# Reviewing a minibinder for an arginine-rich nucleotidyl transferase surface

A loop methionine, set among many arginines, was the most distinctive residue of this site on the polymerase nucleotidyl transferase domain-containing protein from Kribbella sp. VKM Ac-2571. The binder was a helical miniprotein of 90 residues. All structures and outcomes were computed, and none was measured experimentally.

Target sequence: MWLSTQNTICQTDRMTARLKGRRLRAEAAINGITAWAQLQTDARGLALIGSYAYGRPRMASDVDIVLVTANRERHISGMEWAGSIDRRPRLIRCQEWGPLTERRARLSSGLVVELGVVTGEWLSAPLDPGTAKVLRDGCRVLHDPENLFGRALREVRDPRTT

Starting binder: GELSEEELEALKEIVKYMMAYGVYYALALLAKNSEKFSEEDIEDFVEWLKNAFENFLENIADAKSAEEVKEIYQDYYKIFMKIFKEVFEQ

Predicted structure:
Amino acid sequence: MWLSTQNTICQTDRMTARLKGRRLRAEAAINGITAWAQLQTDARGLALIGSYAYGRPRMASDVDIVLVTANRERHISGMEWAGSIDRRPRLIRCQEWGPLTERRARLSSGLVVELGVVTGEWLSAPLDPGTAKVLRDGCRVLHDPENLFGRALREVRDPRTT
Amino acid sequence: GELSEEELEALKEIVKYMMAYGVYYALALLAKNSEKFSEEDIEDFVEWLKNAFENFLENIADAKSAEEVKEIYQDYYKIFMKIFKEVFEQ
């Protein structure tokens, strides 16, 4: 037990140290795409989801972001969002998940960012069960000028539907 | 004054080989020091390095000039040196 406790502390310290650099690069990417989104007239909301929102990322974890946009086609036909934070991003997957279009990009640093592209209907009340689950699992709101995420999160936290 | 297509492809192969050698050296050092890392950290570092190297290869393949090849190589050299430093100097 003593040796197990000592080994756990050592492993945790080394894992935390190695993840620090990865977290700093991930946070820089998150901040950069947030700043970019704030300048886009069609960007109605931006939020972090997944392991970086839960606070449990691994070194290889993807950064998962959802963009609520008035111009869906702009963000599924181009890479402006990835280009805002990296000089040479590469698209590695584009996939439809109902109302959400997933765009997965690999950055020069080796960081992978997944952008979910949706319209305002994704956050419309009453929330689709899938949307509600995403928000419940963990969501860090980055840009929300119309309070779309704010209203949706209140519905998830206080579902007085029945 | 620009390189022929054949000369450009030769330059691409040279810089890809040079970068691959550096990446291979980093992997060899990781293996030699593997007892200092958890298996999870090794897997994650290898995946991280692989992702960055794949982006390098794809961007070199798409390069249209010697200037572009040089710029990409210099950018990725800095990226890999930073990764190496963060892993092996902690």

Each round changed the template, meaning the best binder so far, and was compared with it.

## Round 1: p.Phe56Leu

Computed binding went down with p.Phe56Leu. Neither side chain at this helix 2 position kept a contact with the target, but binder Asp44 lost its salt bridge to target Arg58. The smaller leucine may have acted indirectly, through the binder's own packing.

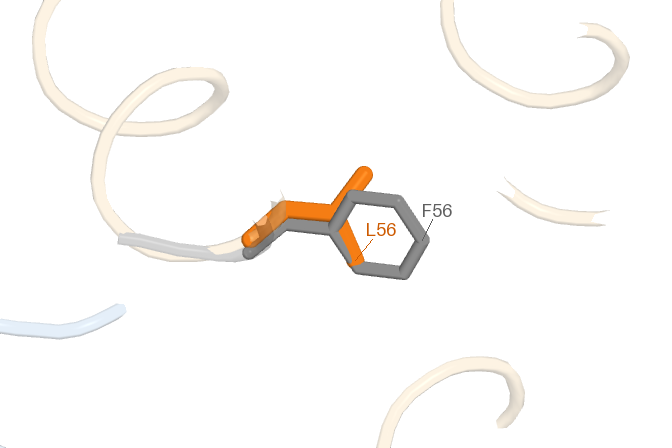
The p.Phe56Leu substitution, old side chain gray and new orange, with no target residue (blue in other close-ups) near enough to draw. Dashes in these pictures mark polar contacts in a single prediction; the discussion ignores those that don't recur across predictions.

## Round 2: p.Asp41Ile

The p.Asp41Ile variant came out far behind in the prediction. Asp41, on binder helix 2, had only grazed target Met15 and Arg18, yet the variant could not be placed reliably. Such light contacts did not explain the drop, although removing a negative charge near an arginine may have contributed.

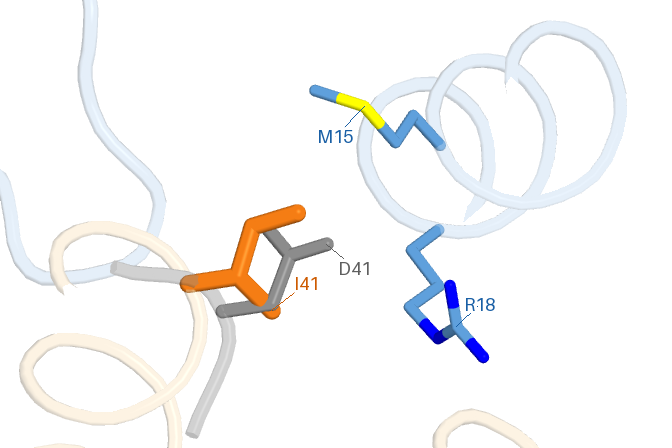
The p.Asp41Ile substitution beside target Met15 and Arg18.

## Round 3: p.Asp41Glu and p.Phe45Leu

Pairing p.Asp41Glu with p.Phe45Leu sent computed binding sharply down. In helix 2, binder Asp41 had brushed target Met15 and Arg18, and binder Phe45 had brushed target Met59. The variant gave no dependable complex. Glutamate preserved the charge, so its extra length, the missing aromatic ring or both could have been responsible.

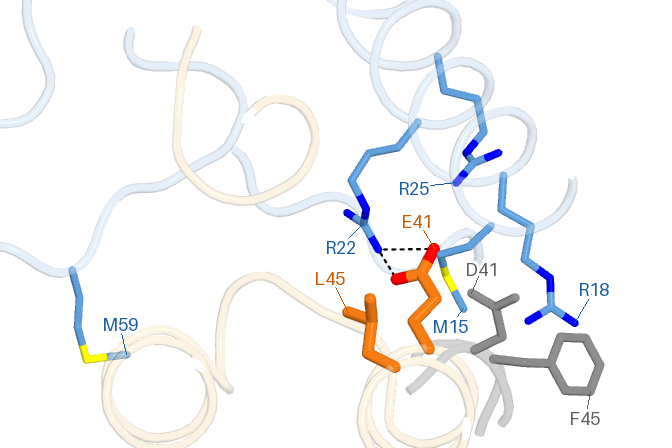
The p.Asp41Glu and p.Phe45Leu substitutions with target Met15, Arg18, Arg22, Arg25 and Met59.

## Round 4: p.Ile72Tyr and p.Asp75Trp

Together, p.Ile72Tyr and p.Asp75Trp in helix 3 came out behind in the prediction. Binder Tyr72 kept isoleucine's contact with target Arg88 and added a hydrogen bond to it. Binder Trp75 lay against target Arg87, Arg88 and Ser108, but gave up aspartate's salt bridges to those arginines.

Target Arg88 gained a salt bridge to binder Asp62, while losing one to binder Glu71 and a backbone hydrogen bond to binder Asn55. Binder Tyr76 also lost its hydrogen bond to target Ser108. Aromatic bulk apparently did not repay the lost polar interactions.

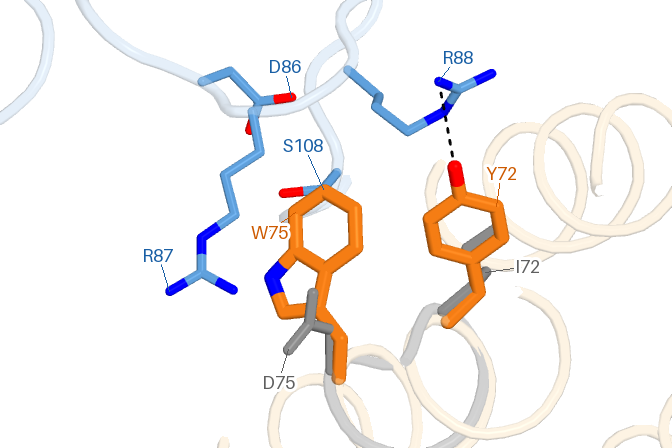
The p.Ile72Tyr and p.Asp75Trp substitutions with target Asp86, Arg87, Arg88 and Ser108.

## Round 5: p.Met81Lys

Computed binding was essentially unchanged by p.Met81Lys, which was not carried forward. Neither methionine nor lysine at this helix 3 position engaged the target consistently, in keeping with the neutral result.

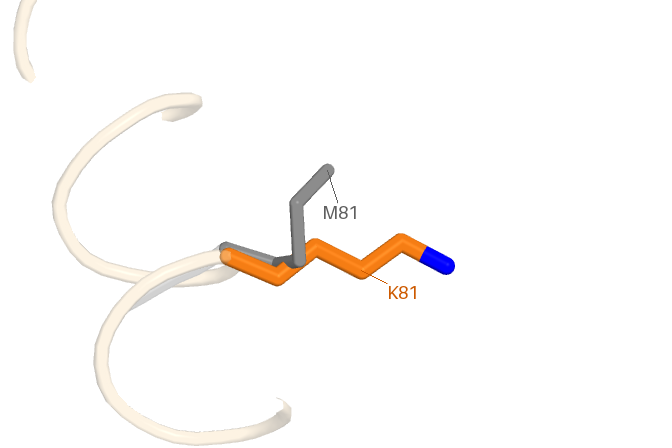
The p.Met81Lys substitution, with no target residue close enough to show.

## Round 6: p.Glu54Arg and p.Glu58Tyr

With p.Glu54Arg and p.Glu58Tyr, computed binding went down steeply. Both helix 2 glutamates had formed salt bridges with target Arg106, and binder Glu58 had also paired with target Arg90. No trustworthy arrangement emerged for the variant. Reversing one charge and removing the other probably weakened attraction to this basic patch, though the effects could not be separated.

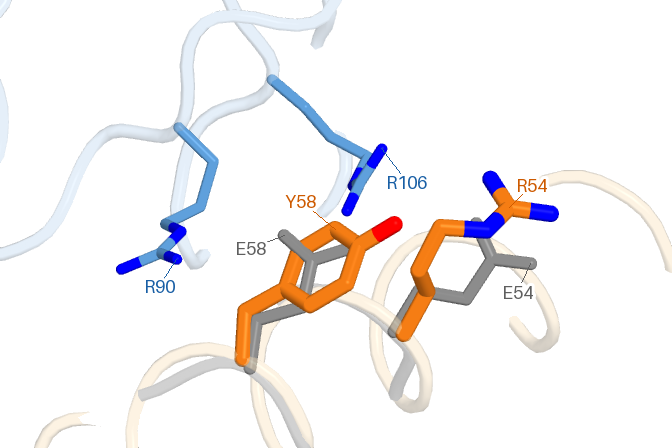
The p.Glu54Arg and p.Glu58Tyr variant laid onto the template's pose, near target Arg90 and Arg106.

## Round 7: p.Lys36Ala

The p.Lys36Ala substitution left the design far behind in the prediction. Lys36, at the end of binder helix 1, had hydrogen-bonded through its backbone to target Arg14 and Arg18. Alanine has the same backbone groups, so these contacts did not explain why the variant's placement became uncertain.

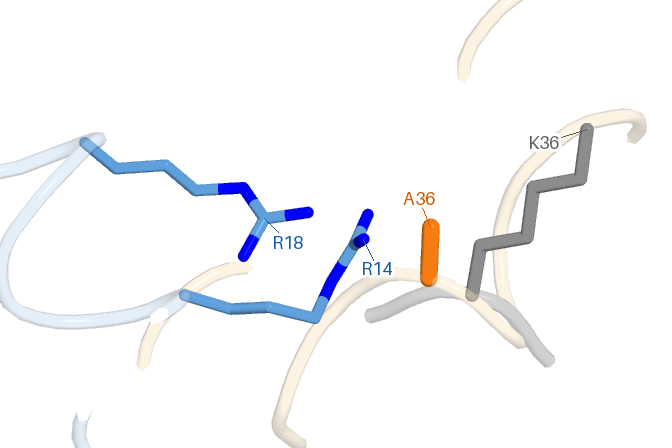
The p.Lys36Ala variant overlaid on the template's pose, with target Arg14 and Arg18.

## Round 8: p.Glu43Ile

Introducing p.Glu43Ile into helix 2 brought computed binding down. The glutamate had just reached target Arg58, whereas isoleucine made no lasting contact. Opposite charges attract even without a salt bridge, which may have made this peripheral acid useful.

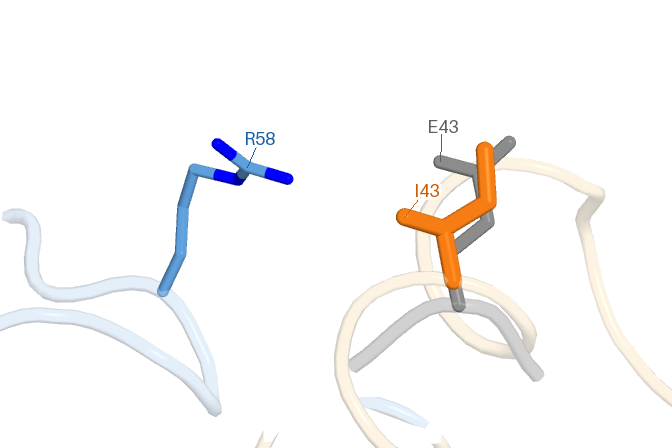
The p.Glu43Ile substitution near target Arg58.

## Round 9: p.Asp44His

A large fall in computed binding followed p.Asp44His. Asp44, on binder helix 2, had formed a salt bridge with target Arg58 and rested against target Met59 and Ala60. The variant had no reliable position on the target. Histidine, bulkier and mostly neutral, probably matched neither the charge nor the shape of this loop.

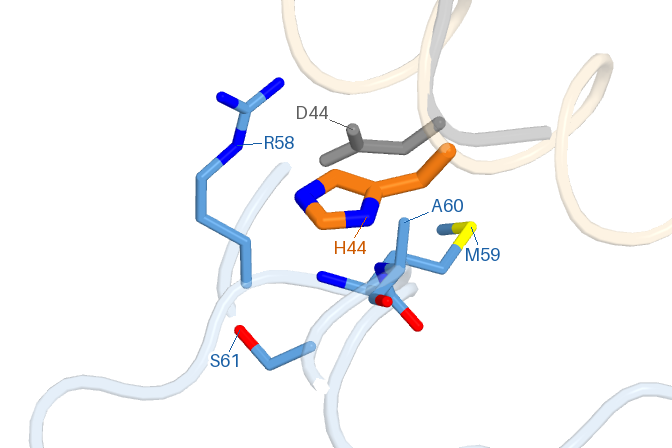
The p.Asp44His variant laid onto the template's pose, beside target Arg58, Met59, Ala60 and Ser61.

## Round 10: p.Ser38Gln and p.Glu58Tyr

The combination of p.Ser38Gln and p.Glu58Tyr came out far behind in the prediction, without a convincing complex. Binder Ser38, in a loop, had no persistent target contact, while binder Glu58 had paired with target Arg90 and Arg106. Tyrosine at 58 was shared with round 6 and was therefore the likelier cause, but it was never tested alone.

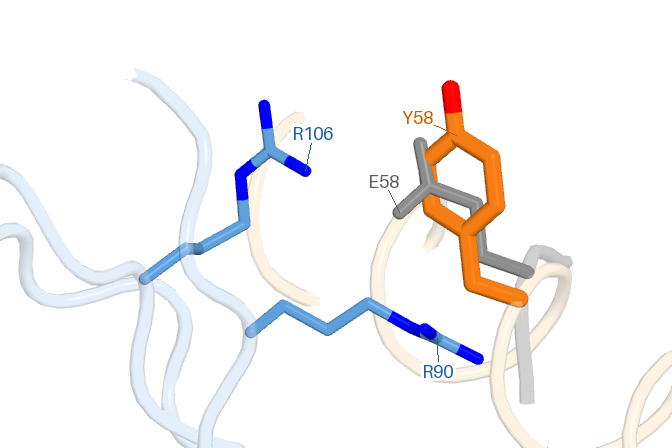
The p.Glu58Tyr substitution with target Arg90 and Arg106.

## Round 11: p.Glu71Asn

Computed binding went far down with p.Glu71Asn, so the starting design remained the template. Glu71, on binder helix 3, had formed salt bridges with target Arg87 and Arg88, and the variant could not be positioned with confidence. A shorter, neutral amide presumably could not replace that charge pairing.

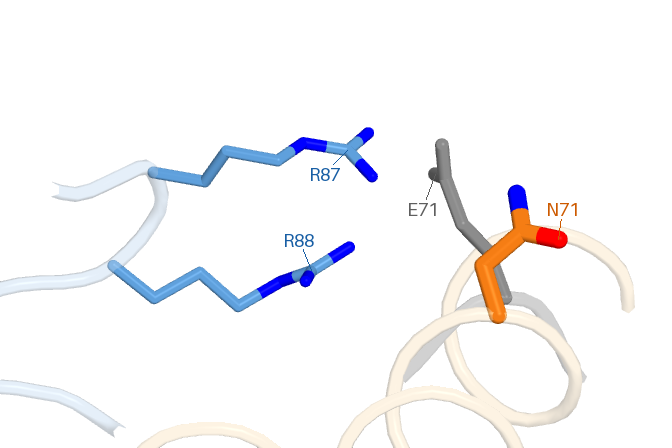
The p.Glu71Asn variant overlaid on the template's pose, with target Arg87 and Arg88.

## Round 12: p.Trp48Tyr

The p.Trp48Tyr variant came out ahead in the prediction and became the template. The helix 2 tryptophan had lain against target Arg25, Met59 and Gly110 and hydrogen-bonded to the backbone of target Ser109. Tyrosine instead touched target Arg22, Arg25, Ser109, Gly110 and Leu111, and binder Asp41 gained contact with target Leu19. The smaller ring may have seated the helix more comfortably, offsetting the lost hydrogen bond.

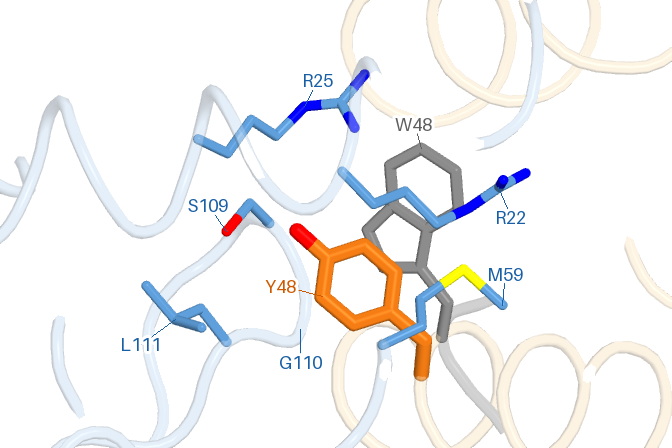
The p.Trp48Tyr substitution among target Arg22, Arg25, Met59, Ser109, Gly110 and Leu111.

## Round 13: p.Asp41Gly and p.Asn55Phe

Adding p.Asp41Gly and p.Asn55Phe to helix 2 drove computed binding sharply down and left the placement unresolved. Binder Asp41 had touched target Leu19. Binder Asn55 had rested on target Arg90 and Arg106, hydrogen-bonding to the latter and to the target backbone at Arg88, Arg106 and Leu107. A phenylalanine side chain cannot make those bonds, and glycine tends to destabilize helices, so either could have hurt.

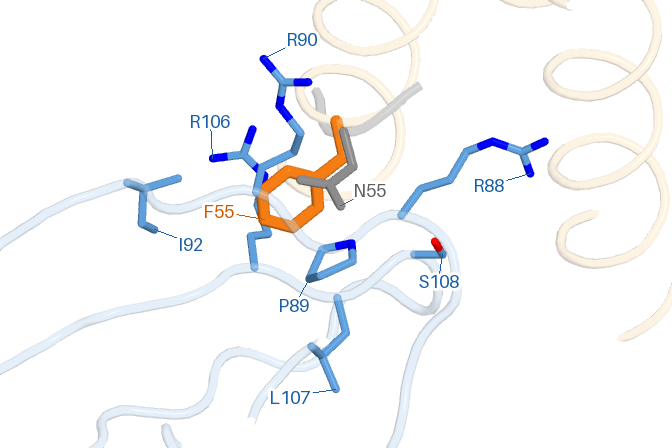
The p.Asn55Phe substitution laid onto the template's pose, with target residues including Arg88, Arg90, Arg106 and Leu107.

## Round 14: p.Glu58Leu

The p.Glu58Leu variant finished about level in the prediction and was not kept. Leucine preserved the contact with target Arg90 but lost the salt bridges to it and to target Arg106. Binder Asp41 also parted from target Leu19. In this template, the charge at 58 appeared dispensable when packing was maintained.

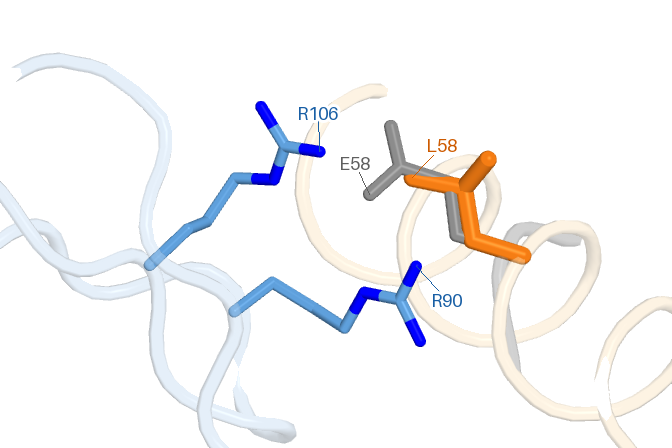
The p.Glu58Leu substitution beside target Arg90 and Arg106.

## Round 15: p.Ala52Val and p.Glu58Leu

Combining p.Ala52Val with p.Glu58Leu put the design far behind in the prediction, with no credible docking arrangement. Leucine at 58 had been tolerated alone despite the lost salt bridges, which pointed to valine or the combination. Ala52, on binder helix 2, had skimmed target Ser108, Ser109 and Gly110, where a branched side chain may have lacked room.

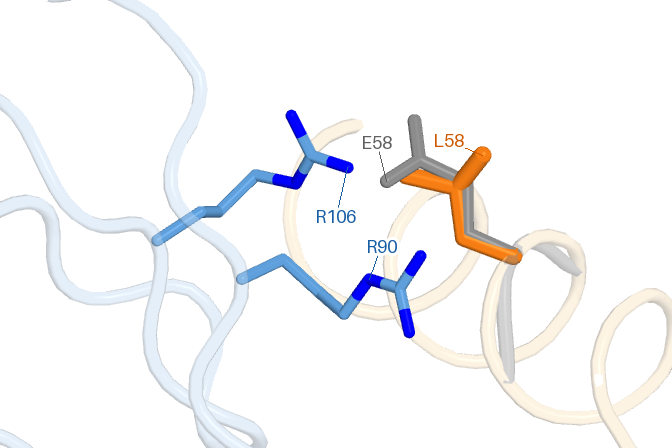
The p.Glu58Leu substitution laid onto the template's pose, near target Arg90 and Arg106.

## Round 16: p.Asn55Asp and p.Lys82Leu

Computed binding went up greatly with p.Asn55Asp and p.Lys82Leu, and both entered the template. The binder shifted on the target. Its residue 55 exchanged asparagine's hydrogen bonds for salt bridges to target Arg104 and Arg106 and contact with target Ile92. On helix 3, binder Lys82 had held a positive charge near target Arg25, whereas leucine settled against target Ser109.

Binder Asp41 moved from target Leu19 to Met15, and binder Tyr48 traded target Gly110 for Ala60. Binder Asp44 gained a hydrogen bond to the target's Ala60 backbone, while binder Asn51 lost its backbone bond to target Arg106. Added attraction and relieved repulsion were both plausible causes, but neither substitution was isolated.

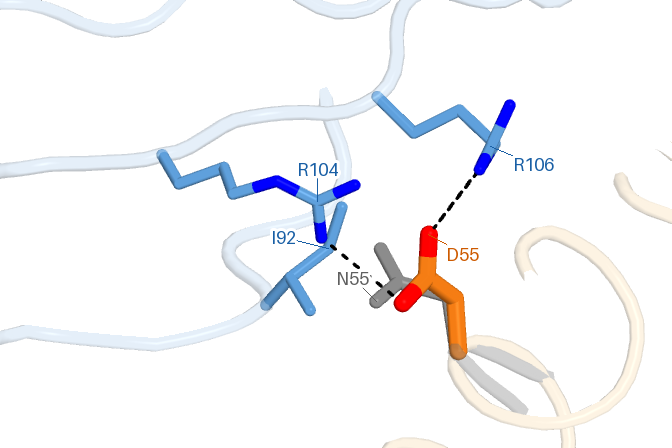
The p.Asn55Asp substitution with target Ile92, Arg104 and Arg106, the old binder laid onto the new pose.

## Round 17: p.Asp55Met

With p.Asp55Met, the design came out far behind in the prediction. The aspartate had paired with target Arg104 and Arg106 and touched target Ile92, and the methionine variant found no dependable position. Like the earlier phenylalanine variant, this suggested that a large hydrophobic side chain suited the spot poorly.

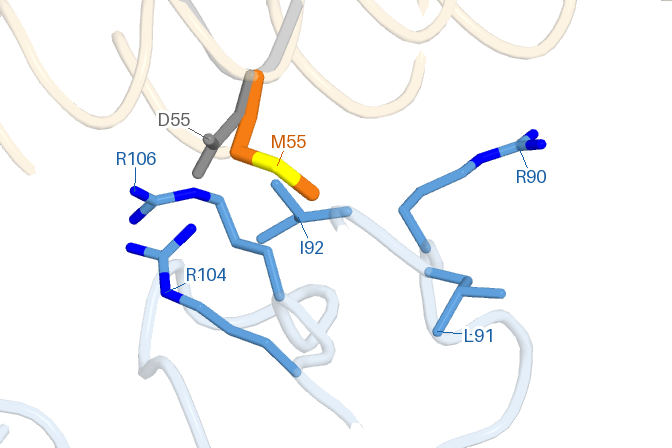
The p.Asp55Met variant overlaid on the template's pose, with target Arg90, Leu91, Ile92, Arg104 and Arg106.

## Round 18: p.Ile83Phe

Computed binding went up with p.Ile83Phe in helix 3, and the substitution was kept. Both side chains rested on target Met59, but an aromatic face may have fitted the sulfur-bearing chain better. Binder Asp41 gained a salt bridge to target Arg18. Binder Glu58 left target Ile92 to lie against target Arg93 and hydrogen-bond to its backbone. Meanwhile, binder Asp55 lost its bridge to target Arg104, and binder Val87 lost touch with target Met59, so the benefit need not have been purely local.

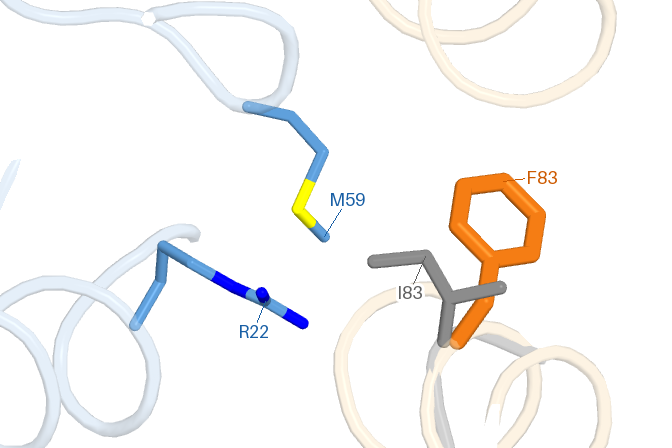
The p.Ile83Phe substitution beside target Arg22 and Met59.

## The resulting design

The round 18 design was the best overall and came out far ahead of the start in the prediction, with a confidently modelled interface. It carried p.Trp48Tyr, p.Asn55Asp, p.Lys82Leu and p.Ile83Phe.

Final binder: GELSEEELEALKEIVKYMMAYGVYYALALLAKNSEKFSEEDIEDFVEYLKNAFEDFLENIADAKSAEEVKEIYQDYYKIFMLFFKEVFEQ

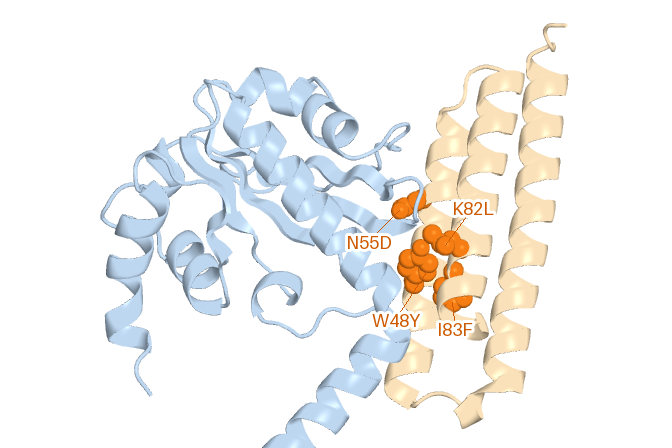
The whole final complex, target pale blue and binder pale orange, with side chains that differ from the start as orange spheres.

## What the predictions favored

The predictions favored aromatic side chains around target Met59, supplied by binder Phe45, Tyr48 and Phe83. Fit seemed to matter more than size, since position 48 improved by shrinking and position 83 by growing. Nearby, the binder's aliphatic Ile79 and Leu82 covered the target's Ser108 to Gly110 stretch.

Around that patch, they favored acids facing arginines. Binder Asp41 paired with target Arg18, Asp55 with target Arg106, Glu58 with target Arg93, Asp75 with target Arg88 and Arg90, and Glu86 with target Arg22 and Arg25. Binder Asp44 hydrogen-bonded to the target backbone at Met59 and Ala60.

The predictions disfavored the uncharged replacements tried at binder positions 41, 43, 44 and 71, and methionine at 55, although leucine was tolerated at 58. Paired substitutions cautioned, less certainly, against valine at 52, arginine at 54, tyrosine at 58 and aromatics at 72 and 75. Most of these tests preceded the shift in pose and may not transfer fully. With that limit, the predictions also favored retaining binder Lys36 and Phe56, whose side chains appeared to matter without steady target contacts of their own.